# Mutating a minibinder against janus-B

The surface that this binder covered on sex-regulated protein janus-B was built largely from loops, with strands and a short stretch of helix alongside. It offered several tyrosines, a loop carrying a valine and a glycine, and a few charged side chains.

Target sequence: MASLSTIKDVDIDPSGVFKYILIEATDKATRESKMIVRGYGKCPYHADILDSVKEKETKDSKFKCVGGGRINHDNDNKKILVYGYSVGYGKADHQITVDILKKDYPEYKIEFSDEGY

The starting design was a 92-residue minibinder that met this surface with its second and third helices.

Starting sequence: SRERLFSSIREVLAIAGSRFLRDIKRENGFSEEQMAEIRGRVRKYKIGYVRSLQKEYDELNIKSEEEVLSLVRGEVAADLQVMRAEIEKLFN

Co-folded model of the target and the binder:
């Protein structure tokens, strides 16, 4: 049995340009929820990211994708850009993603664009 | 309809894929053996893209076909740009 606190808020590749999704994770027992960020270059499609999360994470929570996009993680310059959209899942609220990322990357310059691709 | 929409999506992918293959060959001069591998990557991408997007049809169905195809063109262009960078790093 796991609580939401055992689910990382952020799990993204350490560098590169890759797809990401914003996920609402809900604890089935407590009904408590939080937003989490996931993105991996090994996942060519947004749906692959969600499948990976559902497979790897606890079954005591449910995971709903609430939008997608891309992340440009420039580790060398301590910069992250959040942008784009998922055709199927829609555009994530990138401001939410940025707010979450800032907690894990407090020294980074983190910005978003709603201009699409 | 669902079938009409995905037929149109496959057509967008075919056009984008053909243009990508022409451009990457012309601009890099890759061998026929390298181009065979690149064609395989493009084919795999197109098949997976359609399969992935079919899982989300209910969300697509609330948009007009014109809007969906416009979004697909943008996303596919971005995906192929990443694929090009990966291929050029691998082969150059």
């Amino acid at each position: 049995m796991a609580s939401l606190s055992t689910i990382k808020d952020v799990d993204i590749d350490p560098s590169g340009v890759f797809k990401y999704i914003l996920i609402e994770a809900t604890d089935k027992a407590t009904r408590e929820s939080k937003m989490i960020v996931r993105g991996y270059g090994k996942c060519p499609y947004h749906a692959d990211i969600l499948d990976s999360v559902k497979e790897k994470e606890t079954k005591d929570s449910k995971f709903k994708c609430v939008g997608g996009g891309r992340i440009n993680h420039d580790n060398d310059n301590k910069k992250i850009l959040v942008y784009g959209y998922s055709v199927g899942y829609g555009k994530a609220d990138h401001q939410i993603t940025v707010d979450i990322l800032k907690k894990d990357y407090p020294e980074y310059k983190i910005e978003f664009s709603d201009e699409g691709y | 309809s669902r079938e009409r929409l995905f037929s149109s999506i496959r057509e967008v992918l075919a056009i984008a894929g053909s243009r990508f293959l022409r451009d990457i060959k012309r601009e890099n001069g890759f061998s026929e053996e390298q181009m065979a591998e690149i064609r395989g990557r493009v084919r795999k991408y197109k098949i997976g893209y359609v399969r992935s997007l079919q899982k989300e049809y209910d969300e697509l169905n609330i948009k007009s076909e014109e809007e969906v195809l416009s979004l697909v063109r943008g996303e596919v262009a971005a995906d192929l740009q990443v694929m090009r960078a990966e291929i050029e790093k691998l082969f150059n």

All structures and outcomes here were computed, with a prediction rather than an assay deciding each verdict. Each round mutated the template, meaning the best design so far, and was judged against it.

## Round 1: Y49→E and L71→V

Binder Y49, in helix 2, lay against target Y45, and binder L71, in helix 3, against target Y85. Each also made a backbone hydrogen bond with its partner. Together, the mutations greatly decreased the binder's predicted affinity, and the starting design remained the template.

The variant could not be placed reliably on the target. Shrinking hydrophobic contacts on both helices may have been responsible, but this round could not apportion the loss.

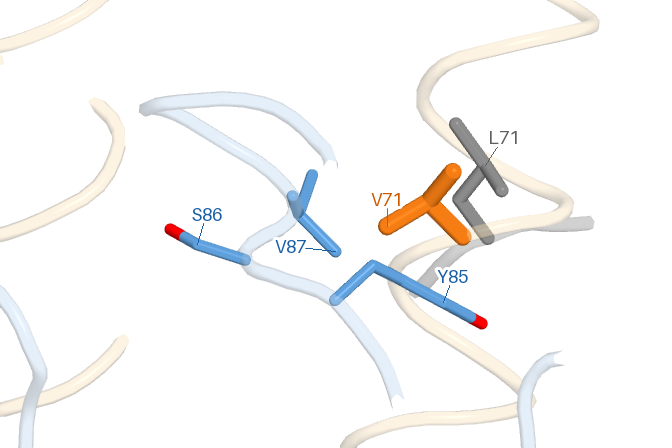
L71→V overlaid on the template's pose, with the old side chain in gray, the new one in orange, and target Y85, S86 and V87 in blue. Here and below, any dashes link polar atoms that lie close in one sampled model; only those that persist from model to model count as bonds in the text.

## Round 2: A78→D

The small binder residue A78, in helix 3, rested on target Y117. With A78→D, the binder was predicted to grip the target better, and this variant became the template.

The aspartate kept that contact and added a salt bridge to target R70. Nearby, binder E75 gained a salt bridge to target K19 while losing its hydrogen bond to the backbone of target V87. The likely benefit was another negative charge facing a positively charged patch.

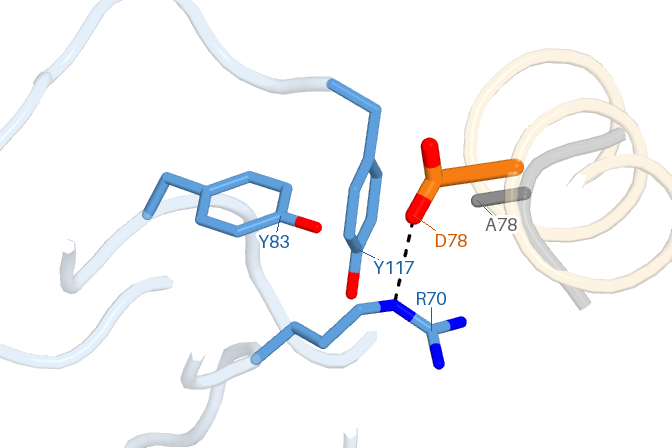
A78→D beside target R70, Y83 and Y117.

## Round 3: Y49→E

Binder Y49, the partner of target Y45, was now mutated alone. The modelled binding of this variant was weaker than that of the template, so it was dropped.

Glutamate only grazed the target tyrosine, and the backbone hydrogen bond was gone. A flexible, charged side chain was probably a poor substitute for a broad ring lying against another ring.

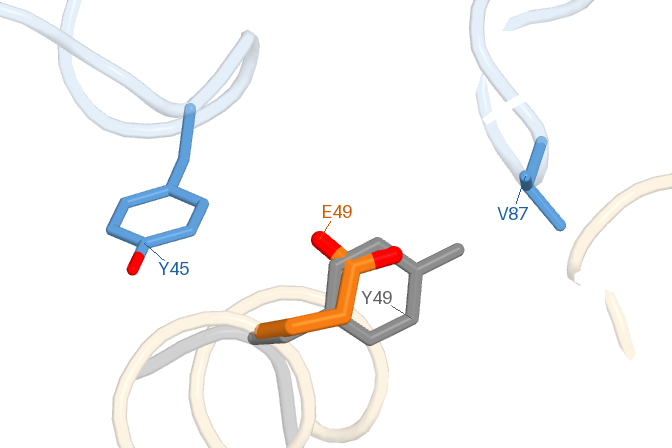
Y49→E beside target Y45 and V87.

## Round 4: E56→Q and Q81→R

Binder E56, in helix 2, touched target G88 and Y89 and hydrogen-bonded to the glycine's backbone. Binder Q81, in helix 3, had no lasting contact. Predicted binding went up, and both mutations joined D78 in the template.

Q56 kept the packing without the hydrogen bond, while R81 formed a hydrogen bond to target Y83. Binder E75 regained its bond to the backbone of target V87, and binder V82 settled against target V17. Arginine's reach may have extended the interface, although neither mutation was tested alone.

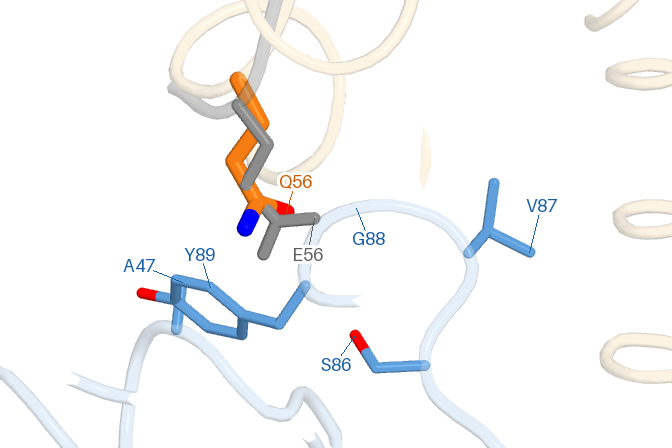
E56→Q beside target A47, S86, V87, G88 and Y89.

## Round 5: D78→Y

Binder D78 formed a salt bridge with target R70 and leaned on target Y117. With D78→Y, the binder's computed hold loosened sharply, and the aspartate stayed.

The tyrosine touched target R70, Y83 and Y117 and hydrogen-bonded to Y83. However, the salt bridge disappeared, as did the hydrogen bond from binder R81 and the packing of binder V82. The bulky ring apparently made its contacts at the expense of a charge pair and its neighbors.

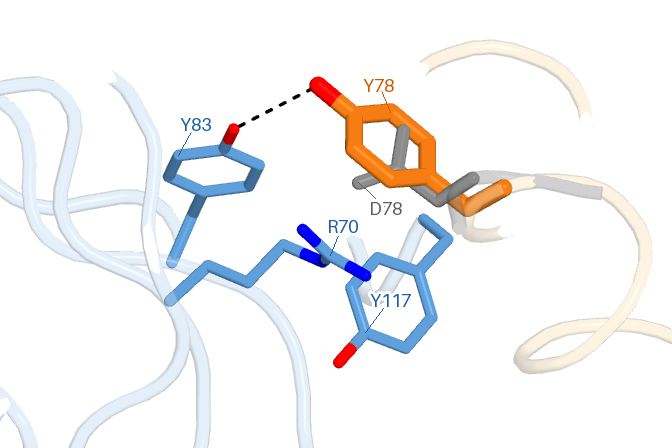
D78→Y beside target R70, Y83 and Y117.

## Round 6: E75→D and E86→R

In helix 3, binder E75 made backbone hydrogen bonds involving target Y85 and V87 and lay against target V87 and Y117. Binder E86 only brushed target V17. The two changes greatly decreased predicted affinity and were not kept.

D75 formed a salt bridge with target R70 but lost the bond to the V87 backbone and the Y117 contact. R86 bonded to the backbone of target V17, while binder D78, R81 and V82 each lost a contact. The shorter acid may have shifted helix 3, though R86 could also have contributed.

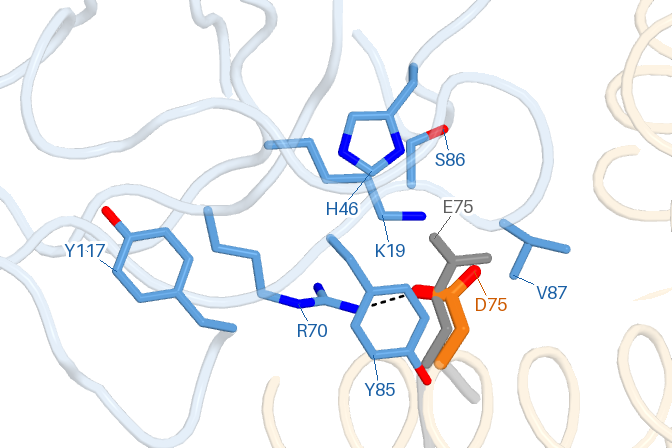
E75→D among target K19, H46, R70, Y85, S86, V87 and Y117.

## Round 7: E75→L and D78→E

Binder E75 hydrogen-bonded to the target loop carrying Y85 and V87, and binder D78 paired with target R70. With both mutations, the binder was expected to grip far worse, so the template stood.

L75 touched the loop without hydrogen-bonding to it. E78 bonded to target Y83 and still touched R70, but no longer formed the salt bridge. Either loss could have mattered: leucine has no polar side-chain atoms, and glutamate carries its charge one carbon farther out than aspartate.

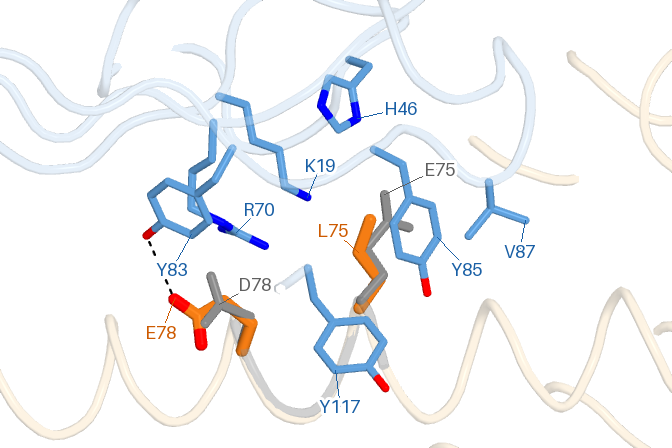
E75→L and D78→E among target K19, H46, R70, Y83, Y85, V87 and Y117.

## Round 8: D79→L

Binder D79, in helix 3, made salt bridges to both target K19 and R70. The D79→L variant's predicted binding was far weaker than the template's, and it was discarded.

No dependable bound arrangement emerged. Leucine is branched much like aspartate but is uncharged, so the likely cost was leaving two positive target residues without their shared partner.

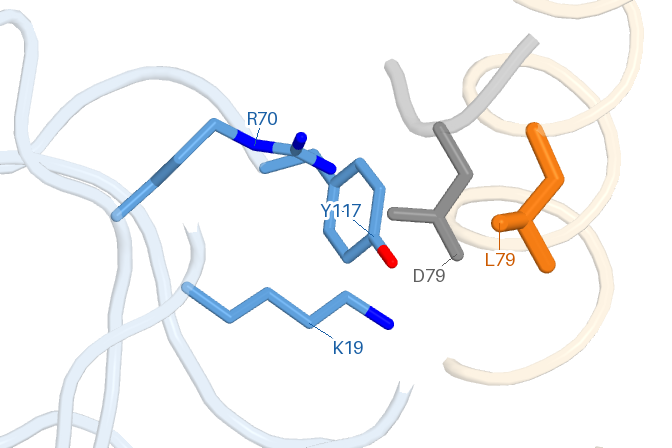
D79→L beside target K19, R70 and Y117.

## Round 9: E59→V and L60→F

In helix 2, binder E59 skimmed target G88, and binder L60 sat against target V87. Computed binding went down, and neither mutation was carried forward.

The binder adopted a different pose, in which V59 made a backbone hydrogen bond with target K79 and F60 lay among target N72, D74, K79 and L81. The more hydrophobic pair may have favored another patch, but such a move made a local explanation uncertain.

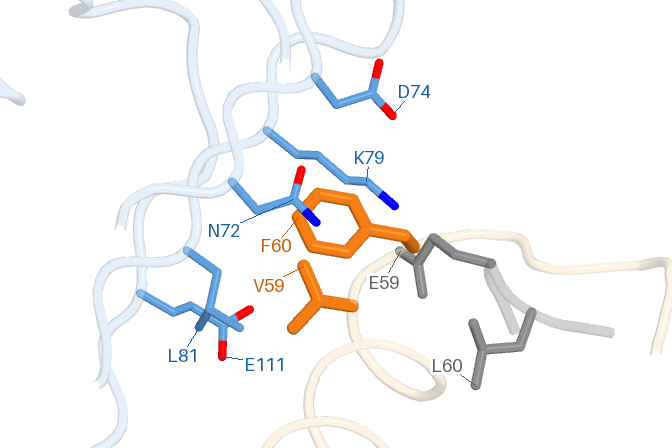
E59→V and L60→F, with the template overlaid on the variant's pose, near target N72, D74, K79, L81 and E111.

## Round 10: Y49→F

This mutation removed just the hydroxyl from binder Y49, which lay against target Y45. The modelled hold was essentially unchanged, and the template kept its tyrosine.

Phenylalanine preserved the packing, though not the backbone hydrogen bond. Set beside the glutamate of round 3, this suggested that the ring was the useful part of the residue.

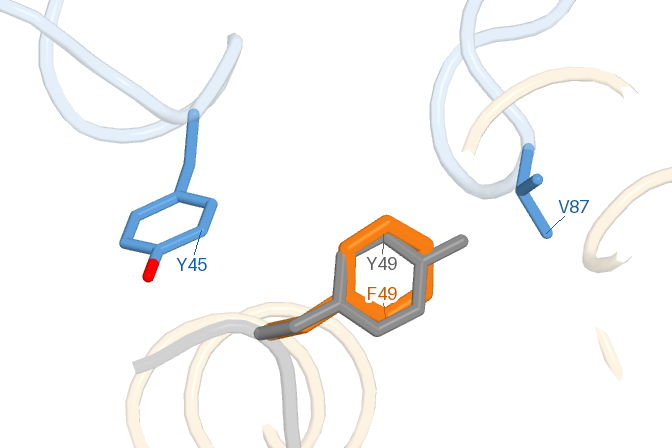
Y49→F beside target Y45 and V87.

## Round 11: E59→Q and N61→E

Binder E59 had only a glancing contact with target G88, and binder N61, also in helix 2, had no steady partner. These changes did not appreciably alter predicted affinity and were not adopted.

Q59 brushed target G88 and Y89, and E61 remained unengaged. Both positions seemed peripheral enough to tolerate an exchange of polar side chains.

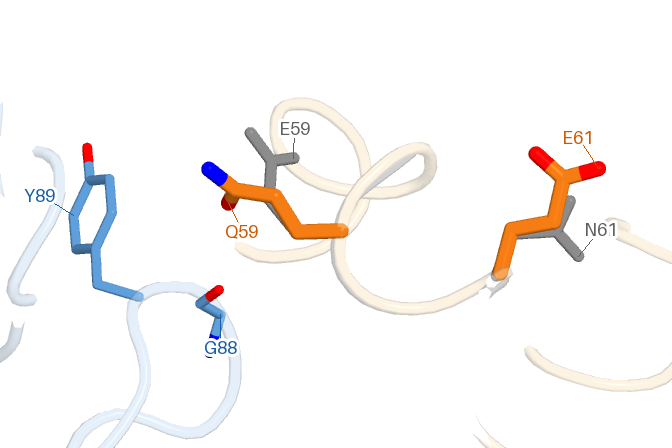
E59→Q and N61→E with target G88 and Y89.

## Round 12: K55→H and S70→E

Binder K55, in helix 2, formed a salt bridge with target D51, while binder S70, in helix 3, scarcely reached target Y85. With both mutations, the binder was predicted to grip about the same, and the template was retained.

H55 lost the salt bridge, and E70 stayed at the margin. That bridge probably contributed little, as is common for charge pairs exposed to water.

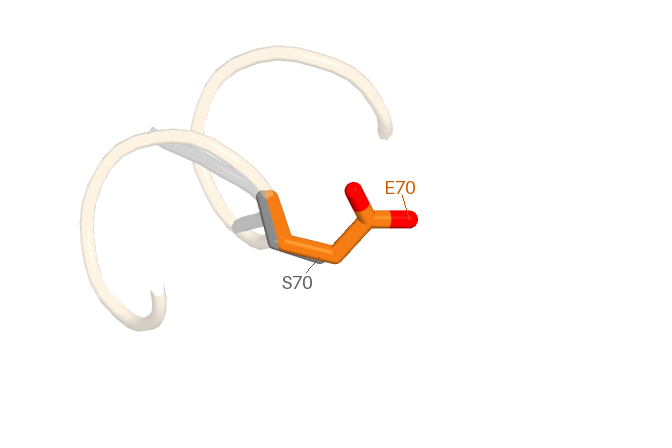
S70→E, with no target residue near enough to be drawn.

## Round 13: K55→E

Here the charge of binder K55, opposite target D51, was reversed. The variant's computed binding was on par with that of the template, which kept its lysine.

E55 sat near the target aspartate, like charge beside like, without an evident penalty. This supported the inference that the original salt bridge was dispensable, in contrast to those of binder D79.

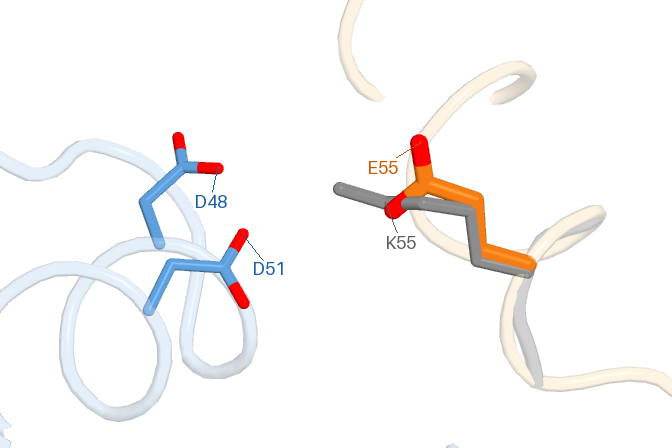
K55→E beside target D48 and D51.

## Round 14: D79→E and E86→I

Binder D79 bridged target K19 and R70, and binder E86 lightly touched target V17. Predicted binding fell steeply, and both mutations were rejected.

E79 kept both salt bridges and I86 made no lasting contact, so their own contacts did not explain the size of the fall. Binder E75 did lose its hydrogen bond to the backbone of target V87. Perhaps the longer acid nudged the helix, but an effect of I86 could not be excluded.

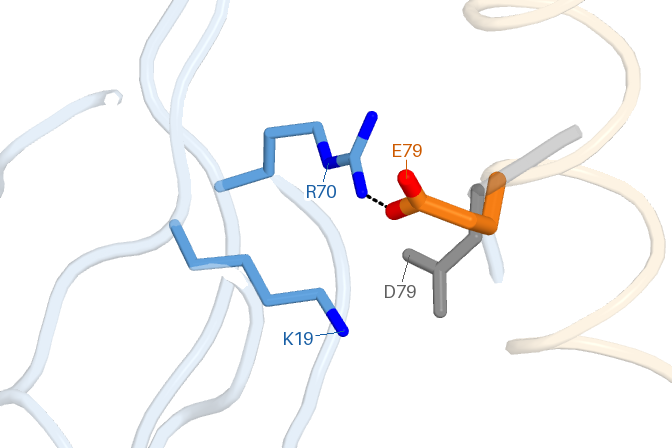
D79→E beside target K19 and R70.

## Round 15: Q56→R and D78→N

Binder Q56 rested against target G88 and Y89, while binder D78 engaged target R70 and Y117. With these mutations, the expected hold loosened greatly, and the template stayed as it was.

The prediction gave no trustworthy pose to inspect. Both changes made the binder more positive, which plausibly suited the target's basic patch poorly, and arginine might also have crowded the loop.

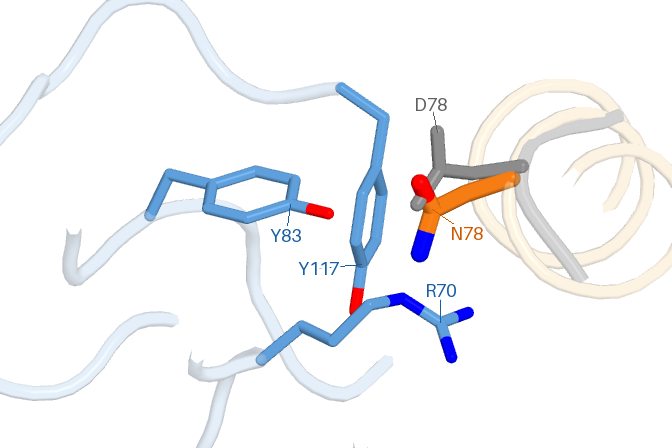
D78→N overlaid on the template's pose, beside target R70, Y83 and Y117.

## Round 16: E75→R

Binder E75, hydrogen-bonded to the target loop at Y85 and V87, was next mutated alone. The change greatly decreased the binder's modelled affinity and was not kept.

Again the binder had no reliable placement. A longer, positive side chain probably could not reproduce glutamate's hydrogen bonding, and it may have been repelled by target K19 and R70.

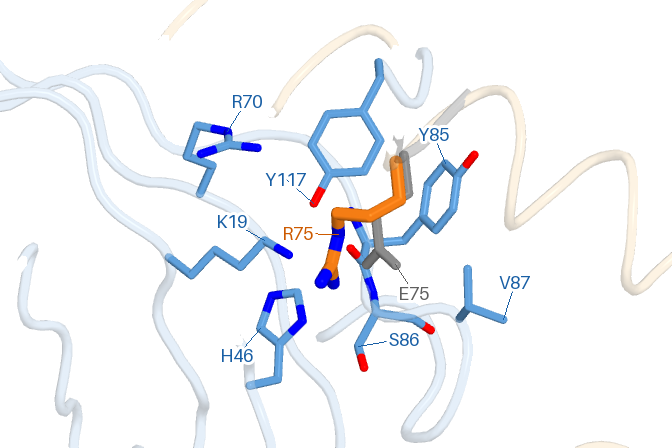
E75→R overlaid on the template's pose, among target K19, H46, R70, Y85, S86, V87 and Y117.

## Round 17: L60→F and D78→S

Binder L60 touched target V87, and binder D78 paired with target R70. With the two mutations, the binder was predicted to grip worse, leaving the template in place.

F60 lay against target G88 instead of V87. S78 still touched target Y117 but offered R70 only a hydrogen bond, and binder E75 and R81 lost their bonds to target V87 and Y83, respectively. The missing charge and the altered packing could each have contributed.

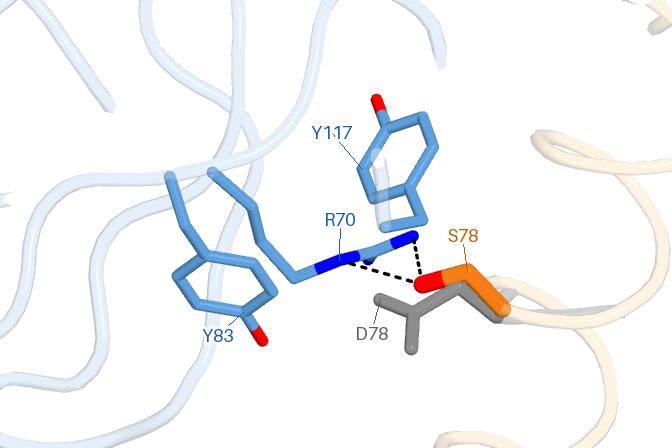
D78→S beside target R70, Y83 and Y117.

## Round 18: V72→N and G74→K

In helix 3, binder V72 pressed against target V87, and binder G74 made slight contact with target Y85 and Y117. Computed binding dropped a long way, and the pair was set aside.

N72 hardly reached the target valine, while K74 lay against target Y85. Binder Y49, E75 and R81 each lost a hydrogen bond, although E75 gained one to target H46. A polar group at a hydrophobic contact, added bulk in place of glycine, or both may have unsettled the interface.

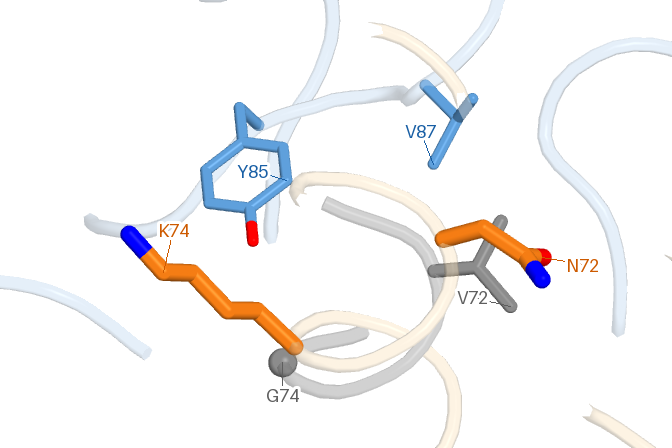
V72→N and G74→K beside target Y85 and V87.

## The final design

The best design was the template from round 4, carrying E56→Q, A78→D and Q81→R. Its predicted binding was far stronger than that of the starting design, and its interface was modelled with confidence.

Final sequence: SRERLFSSIREVLAIAGSRFLRDIKRENGFSEEQMAEIRGRVRKYKIGYVRSLQKQYDELNIKSEEEVLSLVRGEVADDLRVMRAEIEKLFN

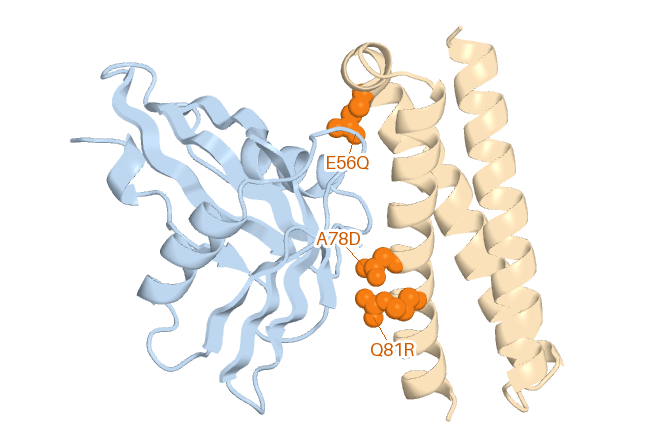
The whole final complex, with the target in pale blue, the binder in pale orange, and the side chains that differ from the start as orange spheres.

## What this target wants from a binder

Above all, the predictions favored three acidic residues on binder helix 3: glutamate at 75 to hydrogen-bond with the target loop around V87, aspartate at 78 to pair with target R70, and aspartate at 79 to bridge target K19 and R70. Length seemed to matter as well as charge, although every exchange between aspartate and glutamate came with a second mutation.

Around these, the favored design placed an aromatic ring, tyrosine or phenylalanine, at binder position 49 against target Y45. It kept hydrophobic binder L60 and V72 on target V87, and binder L71 on target Y85. Binder Q56 and R81 were favored as a pair, while binder positions 55, 59, 61 and 70 tolerated the polar replacements tried.

The clearest things to avoid in the binder, by these predictions, were arginine at 75, a bulky ring at 78, leucine at 79 and glutamate at 49. Paired mutations also argued, less directly, against phenylalanine at 60, a polar residue at 72 and a long side chain at 74.